Scientist: A leucine on one of the target's helices sits between two loops of our starting nanobody, touched by both CDR2 and CDR3 and by CDR1 as well. The target is a putative Se/S carrier protein-like domain-containing protein from Porphyromonas crevioricanis, possibly just one domain of it.

Target sequence: MAGCNSFYVIFASTRAFLQALERIRKADIPHQVRTVPDYLHPECGMCLYIPAAYRSQSEEKIGQQPDTLFID

Starting nanobody: QVQLQESGGGLVQPGGSLRLSCAASGDFSSINKVGWYRQAPGHQRELVAVKLGSSSTNYTESVKGRFTISRDNARKMVYLQMNSLKPEDTAVYYCNAAPLFLSSGRLDSDDYWGQGTQVTVSS

Predicted complex (target, then binder):
């Protein structure tokens, strides 16, 4: 098991990212904004990096964004 | 492991359409990046289309509005619908698929590739 206990959320658009970020901030969920690697050719080049302990709460808050990809 | 096999290439006149298919065998459920790349003689392989997860797509500028990538998880298929084909679309097209995962807090992938299918657009 890797020493990282976090997950990424990748978004289909900048609009989806910004909406998710606002909800995560309002819920006081710990997070970092990180860049999506260029080899993935993302439409939105920013993603969220969140501690695994907040996975369920994050899914709830982002849940009206069905076009997201969670990676752990 | 995943193995990929392309089909649907061929000879077509300018303005025509083709649908490329990519059949996956093995563990397709772990695949969250799918894509199509192409390589013409004397050129480096280039991105055509990529799909991340269920709805995030991107295309190289020269094919936007003409090409559509799609995925059918039940049939383990990836498709590339190519409309309004031009001679400059002539290339070998390769199917790509990868699981994405975190390695030491960073996003990484383990890419699989098909053998390629030739598309030739000529009048």
């Amino acid at each position: 098991m890797a020493g990282c206990n976090s997950f990424y959320v990748i978004f289909a658009s900048t609009r989806a990212f910004l909406q998710a970020l606002e909800r995560i901030r309002k819920a006081d969920i710990p997070h970092q904004v990180r860049t999506v690697p260029d080899y993935l050719h993302p439409e939105c080049g920013m993603c969220l990096y969140i501690p695994a302990a907040y996975r369920s709460q994050s899914e709830e808050k982002i849940g009206q964004q069905p076009d997201t990809l969670f990676i752990d | 492991q995943v193995q990929l096999q392309e089909s649907g290439g061929g000879l077509v006149q300018p303005g025509g359409s083709l649908r490329l298919s990519c059949a996956a065998s093995g563990d397709f459920s772990s695949i969250n990046k799918v894509g199509w790349y192409r390589q013409a003689p004397g050129h480096q392989r280039e991105l055509v289309a990529v799909k991340l997860g269920s709805s995030s797509t991107n295309y190289t500028e020269s094919v936007k509005g003409r090409f559509t990538i799609s995925r059918d998880n039940a049939r383990k298929m990836v498709y590339l619908q190519m409309n309004s084909l031009k001679p400059e679309d002539t290339a070998v097209y390769y199917c790509n698929a990868a699981p994405l995962f975190l390695s030491s807090g960073r996003l990484d992938s383990d890419d699989y590739w098909g053998q390629g299918t030739q598309v030739t657009v000529s009048s």

Colleague: That leucine is the target's L40, numbering each chain sequentially without an antibody scheme. Every structure and outcome here is a computer prediction, and none is measured. Each round compares one edit with the parent sequence, the best design so far.

Scientist: The first edit is L52A. What happens when CDR2 gives up the leucine resting against the target's L40?

Colleague: Predicted affinity falls sharply, and the model cannot place the variant reliably. Alanine is probably too short to cover that hydrophobic neighbour. We keep L52.

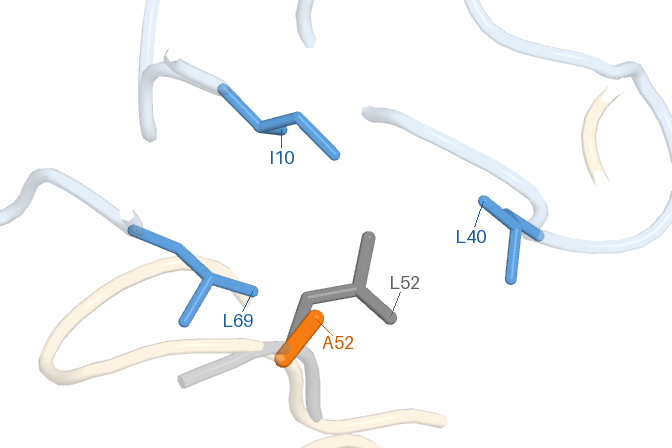
L52A laid onto the parent's pose, with the old side chain gray, the new one orange and target residues I10, L40 and L69 blue. In every panel, a dashed line is a polar contact in that particular model; the text follows the consensus of the predictions, so the two can differ.

Scientist: In CDR3, L100 lies against the target's L40 and I71. How does L100Y fare?

Colleague: It is predicted to bind far worse, with no trustworthy pose. A large ring with a polar tip may not fit between those aliphatic side chains. L100 stays.

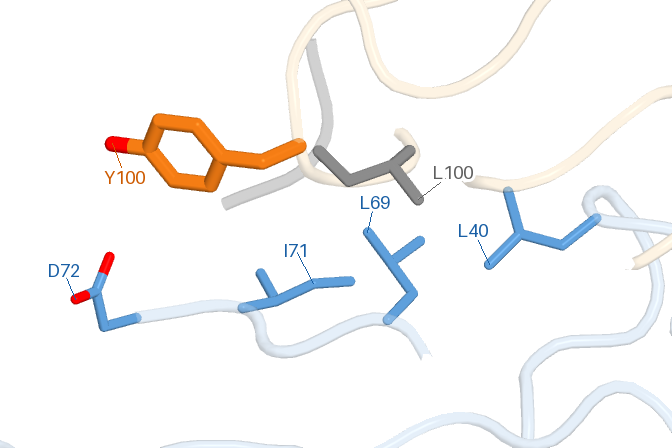
L100Y superimposed on the parent's pose, near target L40, L69, I71 and D72.

Scientist: S109, also in CDR3, touches the target's Y39. What about S109E?

Colleague: Computed binding goes down steeply, so the edit is dropped. Without a dependable pose the cause is uncertain, but a longer, charged side chain may sit poorly against that aromatic residue.

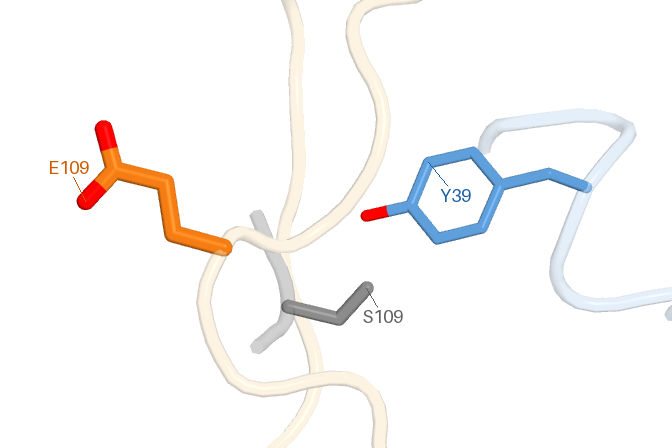
S109E overlaid on the parent's pose beside target Y39.

Scientist: Back to the leucine contacting the target's L40 and I71. What does L100V do?

Colleague: Predicted affinity rises sharply, and this becomes the parent sequence. Valine keeps both partners while the surroundings shift. The binder's K33 gains a hydrogen bond to the target's Y39 backbone, and framework Y37 gains one to the target's H41. The binder's L52 moves from target L40 to L69, its N58 loses a bond to the target's H41 backbone, and its L102 leaves target F7. My inference is that the shorter side chain lets the nanobody seat more comfortably.

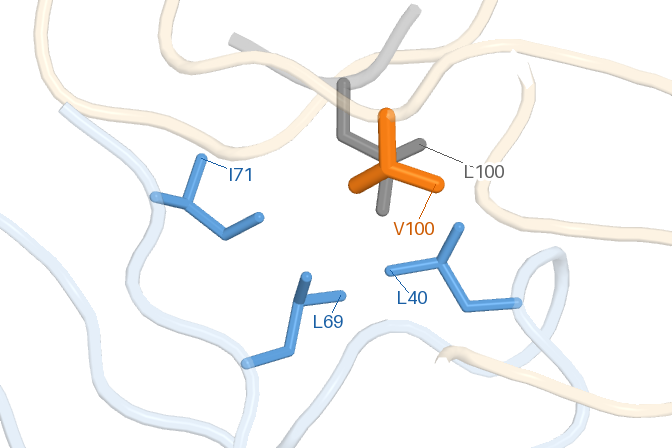
L100V with target L40, L69 and I71.

Scientist: In CDR2, S56 contacts the target's A12. And S56I?

Colleague: The modelled interface improves, and we carry the edit forward. Isoleucine reaches the target's I10, F11, A12, D67 and T68, probably burying nonpolar surface that serine leaves uncovered. The binder's L52 returns to target L40, and its S55 replaces S54 in hydrogen bonding to the target's P66 backbone. Binder Y37 also settles against target H41, though binder L107 loses touch with target I10.

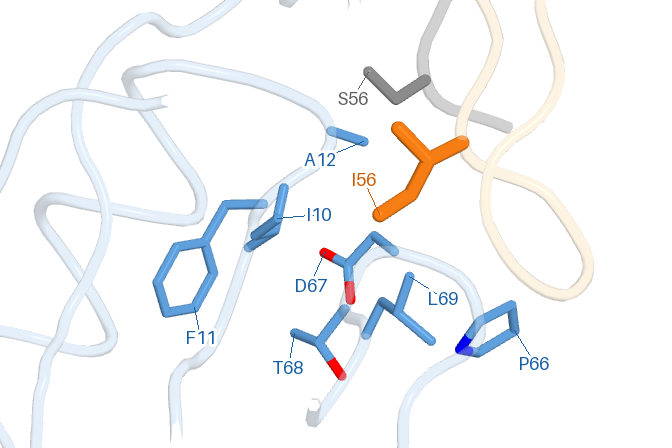
S56I among target I10, F11, A12 and P66 through L69.

Scientist: The binder's V100 still meets the target's L40 and I71. What comes of V100A?

Colleague: Computed binding goes down a long way, and the pose becomes unreliable. Alanine likely leaves a gap, whereas leucine and especially tyrosine seem too bulky. V100 remains.

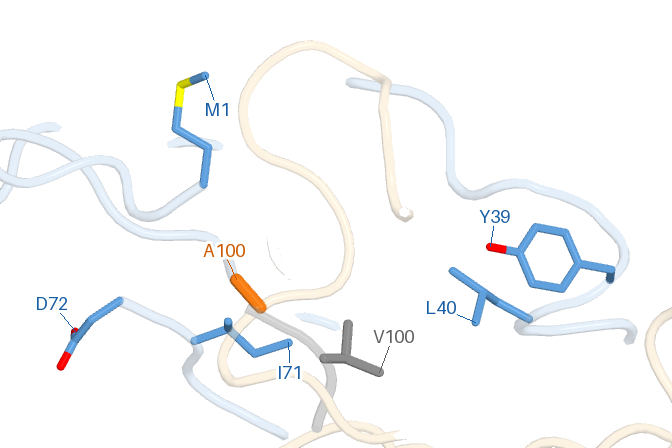
V100A with target M1, Y39, L40, I71 and D72.

Scientist: Next door, the binder's F101 only grazes the target's I71 and D72. How about F101Y?

Colleague: Predicted affinity holds about level. Tyrosine brushes the same residues, so the added hydroxyl apparently finds little to do. The parent sequence is unchanged.

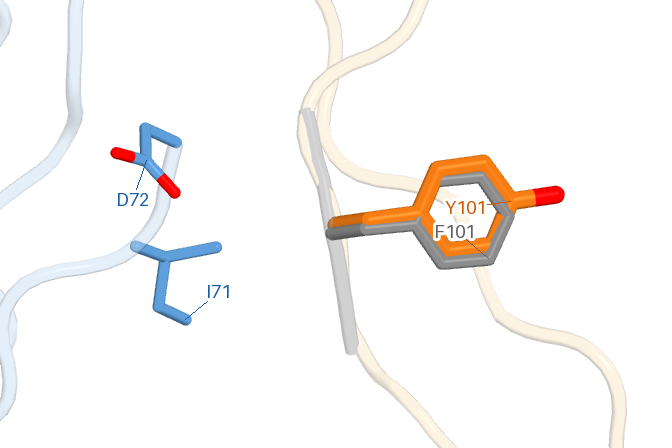
F101Y beside target I71 and D72.

Scientist: This round is L52F, at the CDR2 leucine touching the target's L40.

Colleague: The modelled interface deteriorates badly, with no credible placement. Phenylalanine is hydrophobic too, so taken with the alanine result, this suggests that size and shape matter here. Leucine stays.

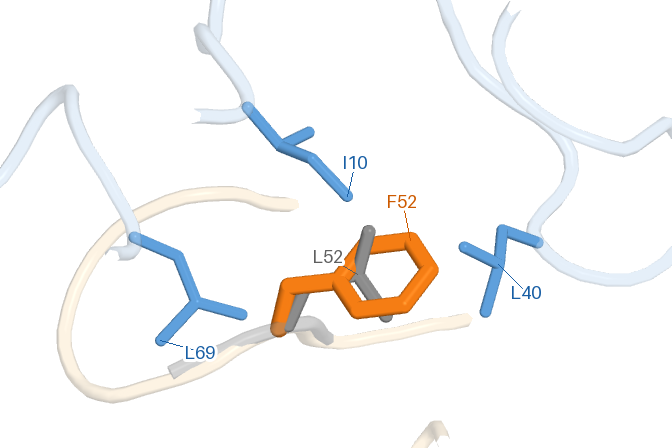
L52F laid onto the parent's pose, near target I10, L40 and L69.

Scientist: G105 in CDR3 uses its backbone to hydrogen bond with the target's Y8 and R34. What does G105L bring?

Colleague: A large fall in predicted affinity, so we keep glycine. The new leucine has no consistent target contact. The binder's L102 slides from target S6 and D72 toward P37 and I71, its L107 loses target Y8, and its I56 picks up target L69. CDR3 seems to be displaced, though the contacts don't explain why leucine does this.

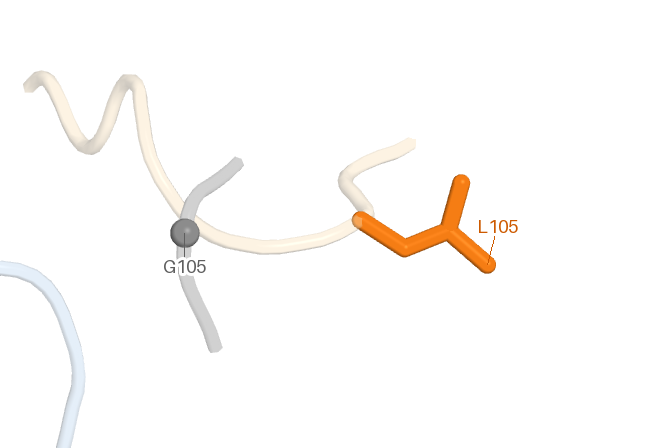
G105L with the parent laid onto the new pose, where no target residue is near enough to draw.

Scientist: The binder's L102 lies against the target's S6, Y8 and D72, and its backbone hydrogen bonds to that of D72. What happens with L102T?

Colleague: That variant is predicted to bind much worse and is set aside. No convincing pose emerges. Threonine is smaller and more polar, so it probably covers the target's Y8 less well.

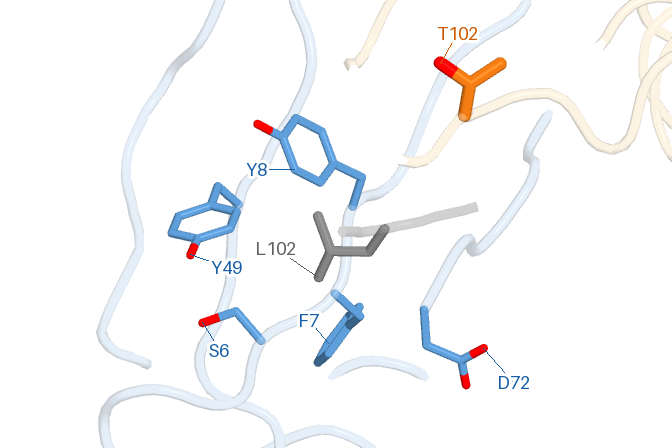
L102T superimposed on the parent's pose, near target S6, F7, Y8, Y49 and D72.

Scientist: And L102I, replacing that same leucine against the target's S6, Y8 and D72?

Colleague: Computed binding goes up, giving us a new parent sequence. Isoleucine keeps the target's Y8 and D72 and adds F7 and I71, while the S6 contact and the backbone bond disappear. Threonine shares its branching near the backbone, so the gain likely needs nonpolar bulk as well as that shape.

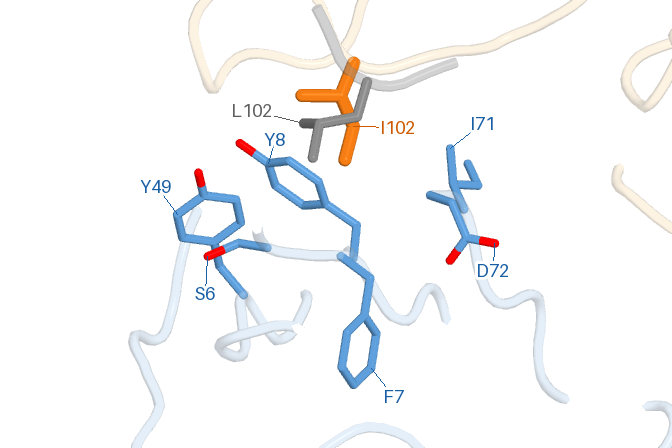
L102I with target S6, F7, Y8, Y49, I71 and D72.

Scientist: L107 in CDR3 nestles against the target's Y8, P37 and I71, and its backbone hydrogen bonds to target Y39. How does L107E fare?

Colleague: Predicted affinity falls heavily, and the edit is discarded. Glutamate just skims the target's Y39. The binder's G105 loses its bond to target Y8, and its I102 trades target F7 and D72 for P37. Burying a charge in a hydrophobic patch is costly, which plausibly pushes the loop away.

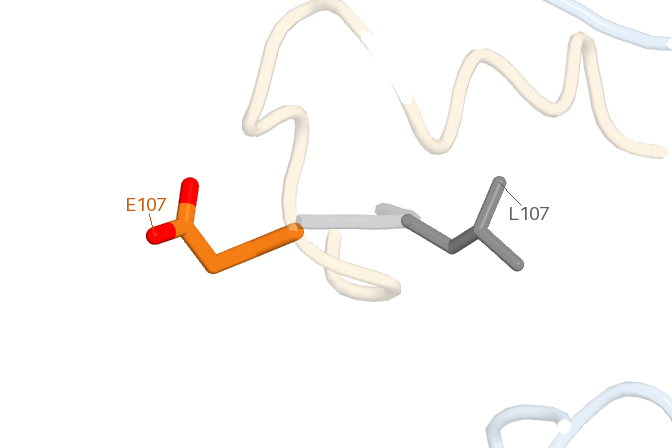
L107E with the parent laid onto the new pose, and no target residue close enough to show.

Scientist: In CDR2, N58 is again hydrogen bonding to the backbone of the target's H41. What about N58S?

Colleague: It is predicted to bind about as well, so N58 stays. Serine keeps that bond and adds one to the target's E43, which also forms a salt bridge with the binder's K64. Those additions may count for little because water competes for exposed polar groups.

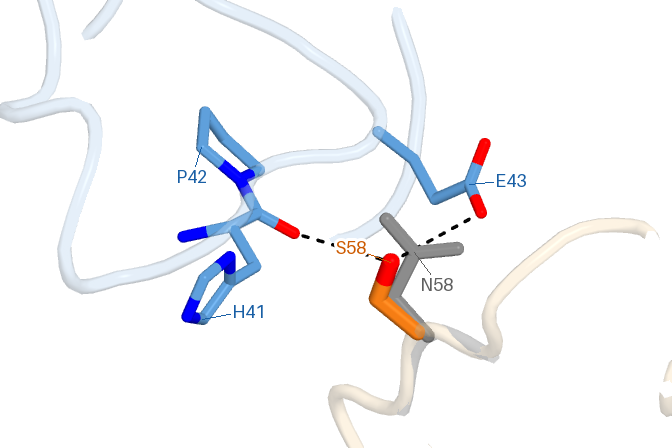
N58S beside target H41, P42 and E43.

Scientist: The backbone of the binder's D108 hydrogen bonds to the target's Y39. What does D108S do?

Colleague: Computed binding hardly moves, and the parent sequence stands. Serine makes the same backbone bond, so the side chain and its charge seem to contribute little.

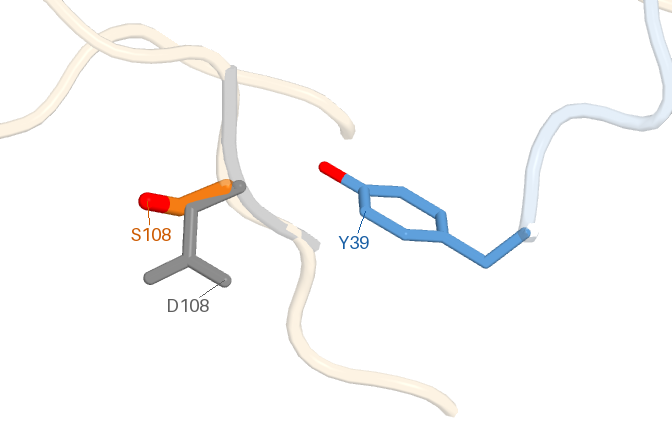
D108S next to target Y39.

Scientist: Now L107I, at the leucine that meets the target's Y8, P37 and I71 and bonds to Y39.

Colleague: The modelled interface is about as good as before. Isoleucine preserves all those contacts, suggesting that either aliphatic shape suits this patch. With nothing gained, we retain leucine.

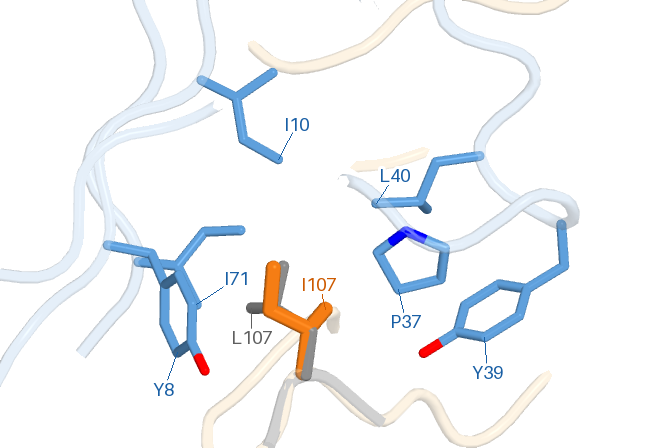
L107I among target Y8, I10, P37, Y39, L40 and I71.

Scientist: What about G105Y, where the glycine's backbone bonds to the target's Y8 and R34?

Colleague: Predicted affinity is essentially unchanged, and G105 is kept. Tyrosine maintains both bonds and also reaches the target's G3 and C4. So glycine is not essential, and bulk alone cannot explain the leucine result. What the two better-faring residues share is the backbone bonding.

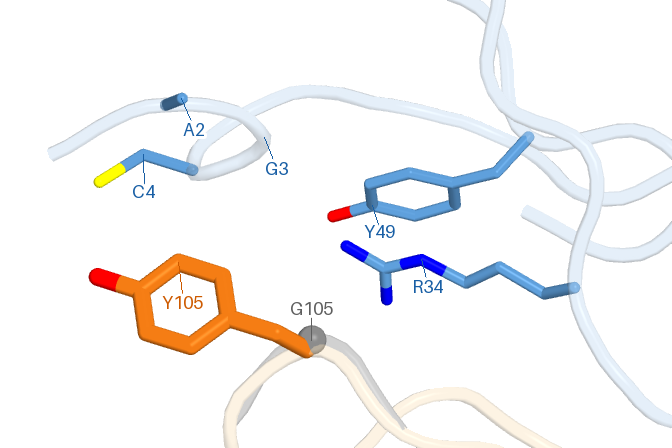
G105Y with target A2, G3, C4, R34 and Y49.

Scientist: How does L107Y compare with the leucine's hold on the target's Y8, P37, I71 and Y39?

Colleague: Computed binding goes down, so leucine stays. Tyrosine touches more of the target, adding I10, L40 and C47, and the binder's I102 gains a backbone bond with target D72. However, the backbone bonds from binder positions 107 and 108 to target Y39 both vanish. The ring probably makes room for itself at their expense.

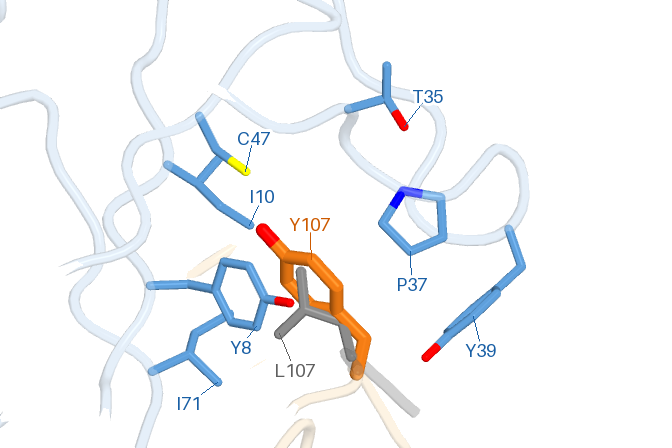
L107Y among target Y8, I10, T35, P37, Y39, C47 and I71.

Scientist: K33 in CDR1 hydrogen bonds to the backbone of the target's Y39. What follows from K33S?

Colleague: The variant is predicted to bind worse and isn't carried forward. Serine makes no lasting contact with the target, presumably because it lacks lysine's reach.

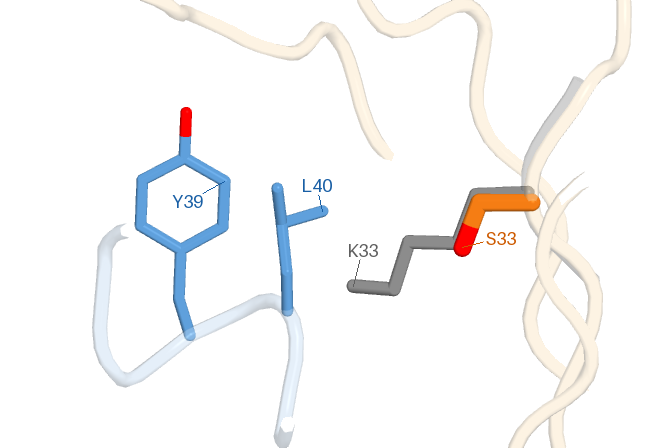
K33S near target Y39 and L40.

Scientist: G53 in CDR2 lightly brushes the target's L69. And G53S?

Colleague: The modelled interface deteriorates, so glycine remains. Serine makes glancing contact with the target's P66 and T68, and the binder's I56 gains target L69. These contacts don't explain the decline, though the loop may favor a backbone shape that glycine adopts more easily.

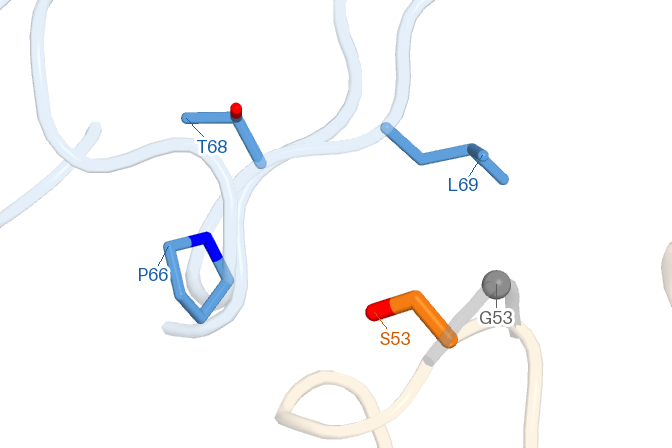
G53S near target P66, T68 and L69.

Scientist: Which design comes out best overall?

Colleague: The one combining L100V, S56I and L102I. It is predicted to bind far better than the starting nanobody, and its modelled interface is a confident one.

Final sequence: QVQLQESGGGLVQPGGSLRLSCAASGDFSSINKVGWYRQAPGHQRELVAVKLGSSITNYTESVKGRFTISRDNARKMVYLQMNSLKPEDTAVYYCNAAPVFISSGRLDSDDYWGQGTQVTVSS

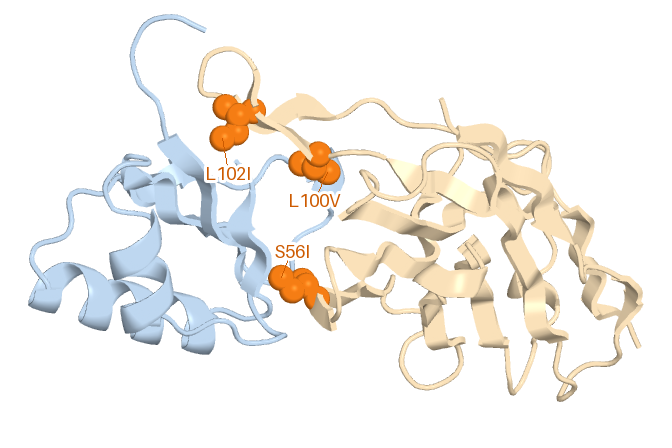
The whole final complex, with the target pale blue, the binder pale orange and the side chains that differ from the start as orange spheres.

Scientist: So what does this target want from a binder?

Colleague: The predictions favor aliphatic side chains of closely matched size. Around the target's L40, that means leucine at binder position 52 and valine at 100, which also meets target I71. They favor isoleucine at 56 for the target's I10 to A12 stretch, isoleucine at 102 against target F7, Y8 and I71, and leucine or isoleucine at 107 against target Y8, P37 and I71.

They also favor preserving the hydrogen bonds around that core: binder K33 to the target's Y39 backbone, the binder backbone at 107 and 108 to target Y39, and the backbone at 105 to target Y8 and R34. Binder Y37 and L47 flank the target's H41, though no edit tests them. Positions 58, 101 and 108 tolerate the substitutions tried, without benefit.

On these predictions, avoid alanine at binder positions 52 and 100, aromatic rings at 52, 100 and 107, threonine at 102, glutamate at 107 and 109, leucine at 105, and serine at 33 and 53. The model prefers a snug nonpolar fit that leaves the backbone bonds to the target's Y8 and Y39 intact.